User: The target is arsenate reductase from Bergeyella zoohelcum: MLRIYHNNRCSKSRAAKEALTLCNMPFETVEYLNTPLTAEQIKTLFRKMNGVTVRDLCREKLSETATDEEIFQFLAENPKALQRPIVEYGDKAIIGRPTELVEDFLKQISNE

The starting antibody Fv, numbered sequentially along its heavy (HC) and light (LC) chains, is: VH: EVQLVESGGGLIQPGGSLRLSCVVSGFTVSSYAMSWIRQAPGKGLEWVSVIYDNGDIDYADSVKGRFTISRDSSQNTLYLQMNSLRAEDTAVYYCARLHYGFDAWGQGTLVTVSS VL: DIQMTQSPSPLSASVGDRVTITCQASQDVQDELNWYQQKPGKAPKLLIHDATSLQAGVPSRFSGSGSGTDFTFTISSLQPEDIATYYCQQGSSKVITFGGGTKVEIK

The two are predicted to dock like this:
Amino acid sequence: MLRIYHNNRCSKSRAAKEALTLCNMPFETVEYLNTPLTAEQIKTLFRKMNGVTVRDLCREKLSETATDEEIFQFLAENPKALQRPIVEYGDKAIIGRPTELVEDFLKQISNE
Amino acid sequence: EVQLVESGGGLIQPGGSLRLSCVVSGFTVSSYAMSWIRQAPGKGLEWVSVIYDNGDIDYADSVKGRFTISRDSSQNTLYLQMNSLRAEDTAVYYCARLHYGFDAWGQGTLVTVSS
Amino acid sequence: DIQMTQSPSPLSASVGDRVTITCQASQDVQDELNWYQQKPGKAPKLLIHDATSLQAGVPSRFSGSGSGTDFTFTISSLQPEDIATYYCQQGSSKVITFGGGTKVEIK
């Protein structure tokens, strides 16, 4: 199931949603500011990602000593701090910044 | 070709109401975020309101409770209902599409609020 | 609300000069900062989106840089047709805000 974690107020999130629309695959839009993710859901998304750290999920400066678990909890309590967009397909996910990563991701999953 | 055409501006007394229209072509009004941006004579740009593709709406504090943004997909038109108009609302009102930034603009329609 | 402070305002320069305009945000906007050109009597035109990305059809003498709170817009060699007012705009928050504008004039 193709899914985008979306914030309308973010230009890159809008660009990613446009890319998903143009690829003609069904997808679900998760408006995470209206329906915040739990720490467990964020952790599950992170496990699907490659080449990023837990800190990359956060838009805000974090304490240098914050642990991964503290960061997941912080993001669950402060959904505005979650980096966006996130695009998920099956057991894979990416942070769609820059937007070219979304296009590459969509090409990869359509070839599979 | 993307095109946006505003109308409905004019002279109105303080406390009055006007409805602005913006007819779009080259895209569907509900497929993008759409915004009103105004510019008082000799002044800078001031964002007024936005309606997103999912229907979420934000307003500038200066217009909250007085202005209402809306759209009609069947007529491919964006609207701004302006109530309780004040002298400081005098401006050229632009309709704009919000993509990465405001990448398409109309020509503007002048609203003058004066006794 | 995120305040956007532009400088200088106004700016006078000669044809061929390198022109630099700065924009400072009161809060971190990451790269969600756009630049517009407005000529007298015309609607604004988007030149640069996301701090550094040039819109299609915009001459390469225009460029943008920066992230976070400090942003720079540059015209590498000012042309007579570049007489305009330039605005920055942040799109990072619920309330969208523009800078106060920088009017560029030819000496």

All structures and effects on binding discussed here are computed predictions, not measurements. What does HC H99L do in the first round?

Expert: It is predicted to stabilize the complex and becomes the parent. In CDR-H3, the histidine hydrogen-bonds to target E18 and rests against it. Leucine gives up that bond but lies against both E18 and target R14, keeping the backbone hydrogen bond to R14. It probably suits the carbon stems of these charged side chains. Elsewhere, HC D56 gains a salt bridge to target R9, while LC Q30 loses hydrogen bonds to target R59 and R84, and LC E32 its bridge to R84.

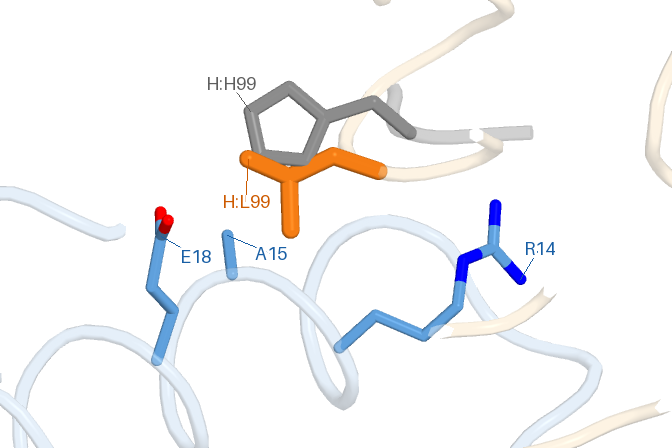
HC H99L beside target R14, A15 and E18, with the old side chain gray, the new one orange and target residues blue. Here and below, any dashes link polar atoms that lie close in one sampled model; a bond that most other predictions lack is treated as absent in the text.

User: What about LC Q55H/G91S?

Expert: Predicted stability is about the same, so the parent stays. LC 55 has no lasting target contact with either side chain, and LC 91 only grazes target R9 before and after. LC E32 loses its hydrogen bond to the backbone of target S11, at no evident cost.

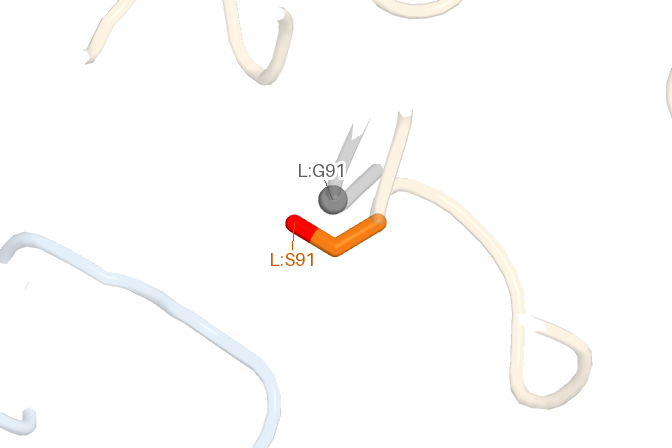
LC G91S, with no target residue near enough to show.

User: How does HC L99S fare?

Expert: This change is predicted to destabilize the complex and is dropped. Serine keeps the backbone bond to target R14 and hydrogen-bonds to target E18, but loses leucine's packing against both. The polar contact seems a poor trade, even with a new hydrogen bond from HC Y100 to target T99.

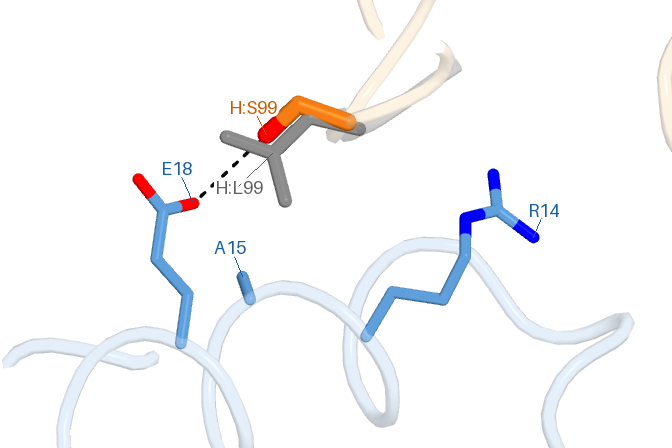
HC L99S with target R14, A15 and E18.

User: And HC L98Q, next door?

Expert: The complex is predicted to be less stable, so leucine stays. Both side chains lie against target R14, and LC E32 loses its backbone bond to target S11, as it did harmlessly before. These contacts leave the result unexplained, though a polar amide may fit here less well.

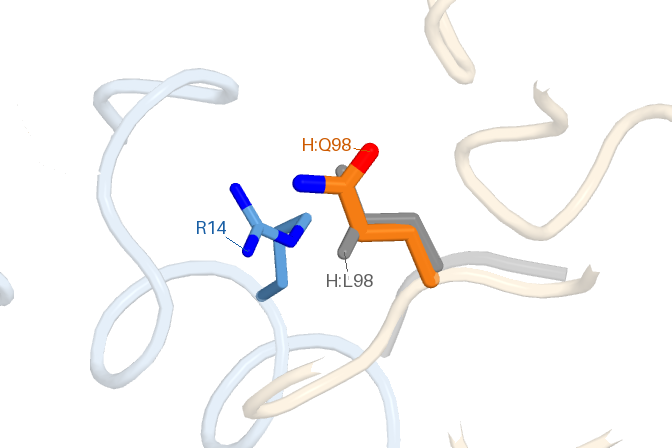
HC L98Q with target R14.

User: What happens with HC Y52Q?

Expert: It is predicted to destabilize the complex and is not kept. The CDR-H2 tyrosine covers target loop residues N8 and R9, whereas glutamine covers only N8. Spanning both appears to matter.

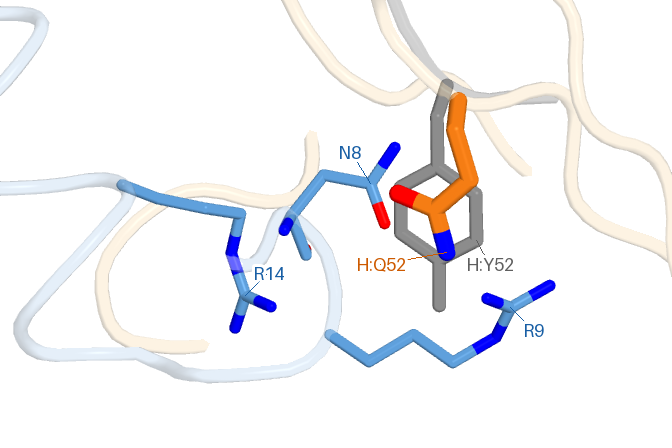
HC Y52Q with target N8, R9 and R14.

User: What does HC Y32T do?

Expert: It leaves predicted stability essentially level, and the parent stands. The CDR-H1 tyrosine hydrogen-bonds to and leans on target E18, which threonine hardly reaches. HC D53 gains a hydrogen bond to target H6, perhaps offsetting the further loss of HC L99's packing against target R14 and a bond from LC E32 to target S11.

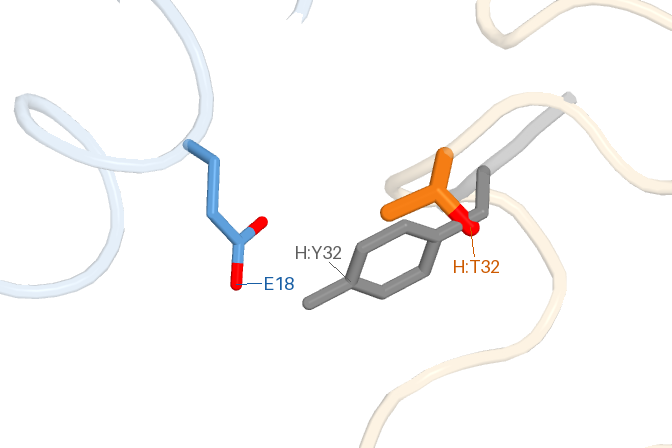
HC Y32T with target E18.

User: How about HC L99M?

Expert: Methionine is predicted to destabilize the complex, so it is set aside. It retains the backbone bond to target R14 and contact with target E18, but no longer nestles against R14. LC E32 also loses its backbone bond to target S11. Hydrophobicity alone seems insufficient, and leucine's branched shape may matter.

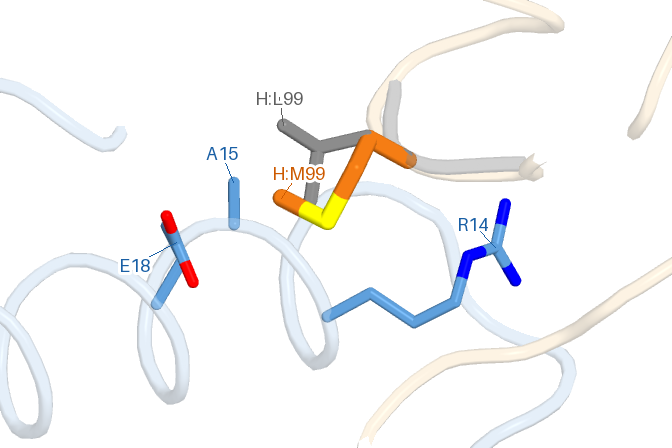
HC L99M with target R14, A15 and E18.

User: What comes of HC D53N?

Expert: It is predicted to destabilize the complex greatly and is discarded. This CDR-H2 aspartate forms a salt bridge with target K17, while asparagine, similar in size but neutral, holds no steady contact. That points to the charge. HC D56's bridge to target R9, LC K94's packing against R9 and LC E32's backbone bond to target S11 also go.

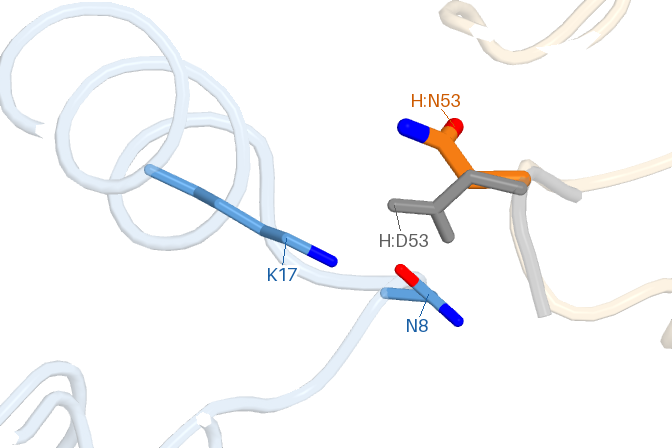
HC D53N with target N8 and K17.

User: And HC A33L?

Expert: A large destabilization is predicted, so alanine remains. It just brushes target R14, whereas leucine presses against it. Meanwhile, HC Y32 loses its hydrogen bond to target E18, and HC N54 those to target N8 and E31. The added bulk in CDR-H1 probably shifts the fit, and new salt bridges from LC E32 to target R84 and R97 do not make up for it.

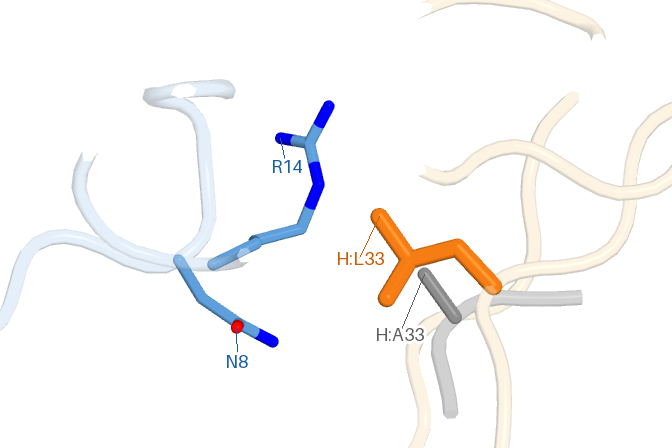
HC A33L with target N8 and R14.

User: What does the round with HC Y52R/D53G give?

Expert: The pair is predicted to destabilize the complex severely and is dropped. In the parent, these positions cover target N8 and R9 and bridge to target K17. The variant cannot be placed reliably on the target, so its contacts are unknown. Losing the aspartate is a plausible cause given HC D53N, but this round cannot separate the changes.

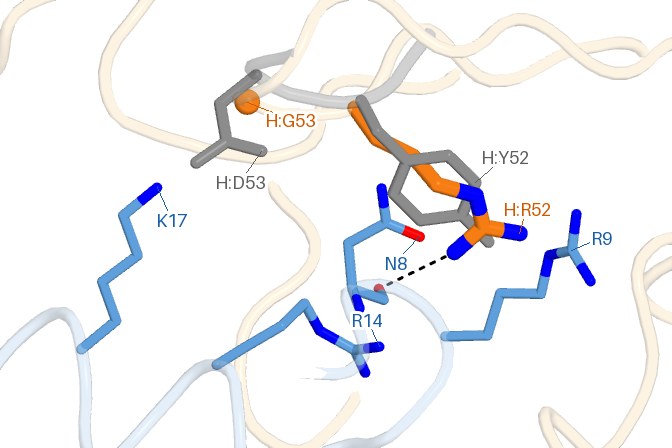
HC Y52R/D53G with target N8, R9, R14 and K17.

User: What about HC Y52R/LC D50A?

Expert: Together they make no appreciable difference to predicted stability, and the parent is retained. Like tyrosine, arginine spans target N8 and R9, and it adds a hydrogen bond to the N8 backbone, though it sits near the like charge of target R14. In CDR-L2, alanine forfeits aspartate's hydrogen bond to target S11 and salt bridge to target K12. HC D56 and D58 lose their bridges to target R9, while HC D53 gains a bond to target H6 and LC E32 settles against S11. Gains and losses may cancel, so neither change can be called neutral alone.

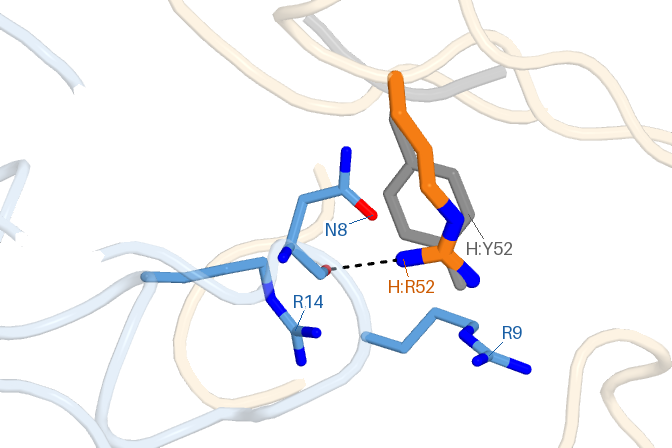
HC Y52R with target N8, R9 and R14.

User: How does HC Y32N fare?

Expert: The complex is predicted to be about as stable as before, so the parent stays. Asparagine scarcely reaches target E18, giving up tyrosine's hydrogen bond and packing, while HC L98 gains a backbone hydrogen bond to target R14. As with threonine, the tyrosine's contacts look dispensable.

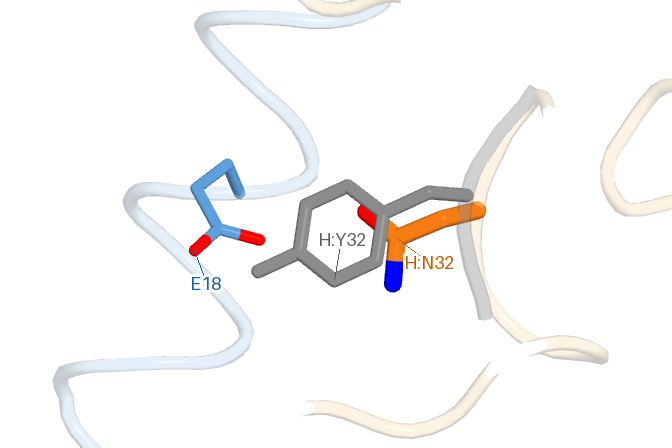
HC Y32N with target E18.

User: What happens with HC Y100R/LC Q55H?

Expert: This pair is predicted to stabilize the complex, and both changes enter the new parent. In CDR-H3, arginine keeps tyrosine's packing against target A15 and adds a salt bridge to target E18, about one helical turn along. LC 55 still has no lasting target contact. The bridge is the likelier explanation, although neither change is tested alone.

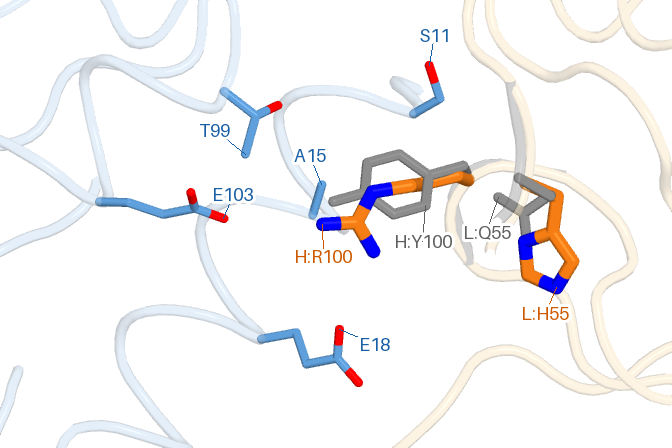
HC Y100R/LC Q55H with target S11, A15, E18, T99 and E103.

User: And HC D58Q?

Expert: Predicted stability hardly moves, and the change is not carried forward. Glutamine loses the CDR-H2 aspartate's salt bridge to target R9, and HC D56's bridge to R9 goes too. These charge pairs apparently add little, perhaps because water competes well for them.

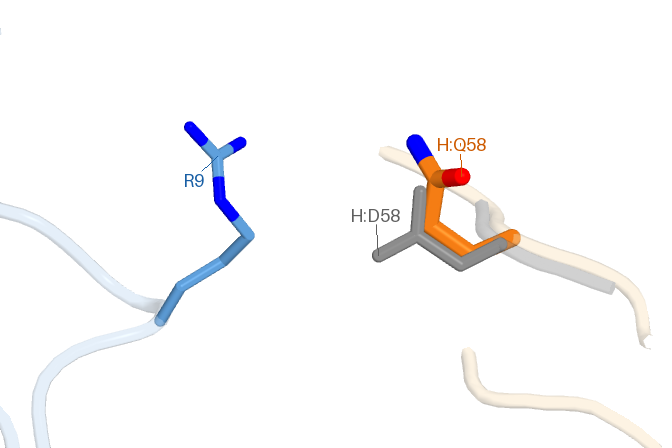
HC D58Q with target R9.

User: What does HC L99K do?

Expert: Lysine is predicted to destabilize the complex, so leucine is kept. The backbone bond to target R14 persists, but a salt bridge to target E18 replaces packing against R14 and E18. Even with a new hydrogen bond from HC D56 to target N8, charge pairing here seems worth less than leucine's fit.

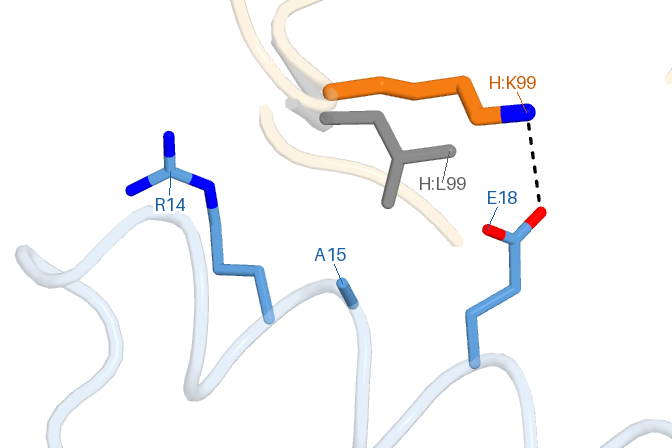
HC L99K with target R14, A15 and E18.

User: Which design is best overall?

Expert: The one carrying HC H99L/Y100R and LC Q55H, predicted to form a far more stable complex than the start, with a confidently modelled interface: VH: EVQLVESGGGLIQPGGSLRLSCVVSGFTVSSYAMSWIRQAPGKGLEWVSVIYDNGDIDYADSVKGRFTISRDSSQNTLYLQMNSLRAEDTAVYYCARLLRGFDAWGQGTLVTVSS VL: DIQMTQSPSPLSASVGDRVTITCQASQDVQDELNWYQQKPGKAPKLLIHDATSLHAGVPSRFSGSGSGTDFTFTISSLQPEDIATYYCQQGSSKVITFGGGTKVEIK

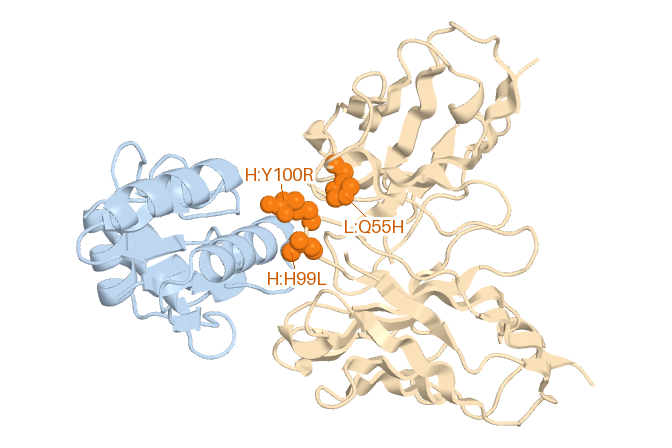
The whole final complex, with the target pale blue, the binder pale orange and side chains that differ from the start as orange spheres.

User: What does this target want from a binder?

Expert: The predictions favor a close heavy-chain fit along the target helix bearing R14, A15, K17 and E18. That means a negative charge at HC 53 for K17, leucines at HC 98 and 99 against R14, and probably arginine at HC 100 to reach E18. HC 52 appears to need a side chain large enough to span target N8 and R9. LC D31, E32 and D50 supply polar contacts to target S11 and K12, though their individual worth is untested. HC 32 and 58 tolerate the replacements tried.

The predictions argue against neutralizing HC 53, adding bulk at HC 33, putting glutamine at HC 52 or 98, or exchanging HC L99 for serine, methionine or lysine, even when that adds a hydrogen bond or salt bridge.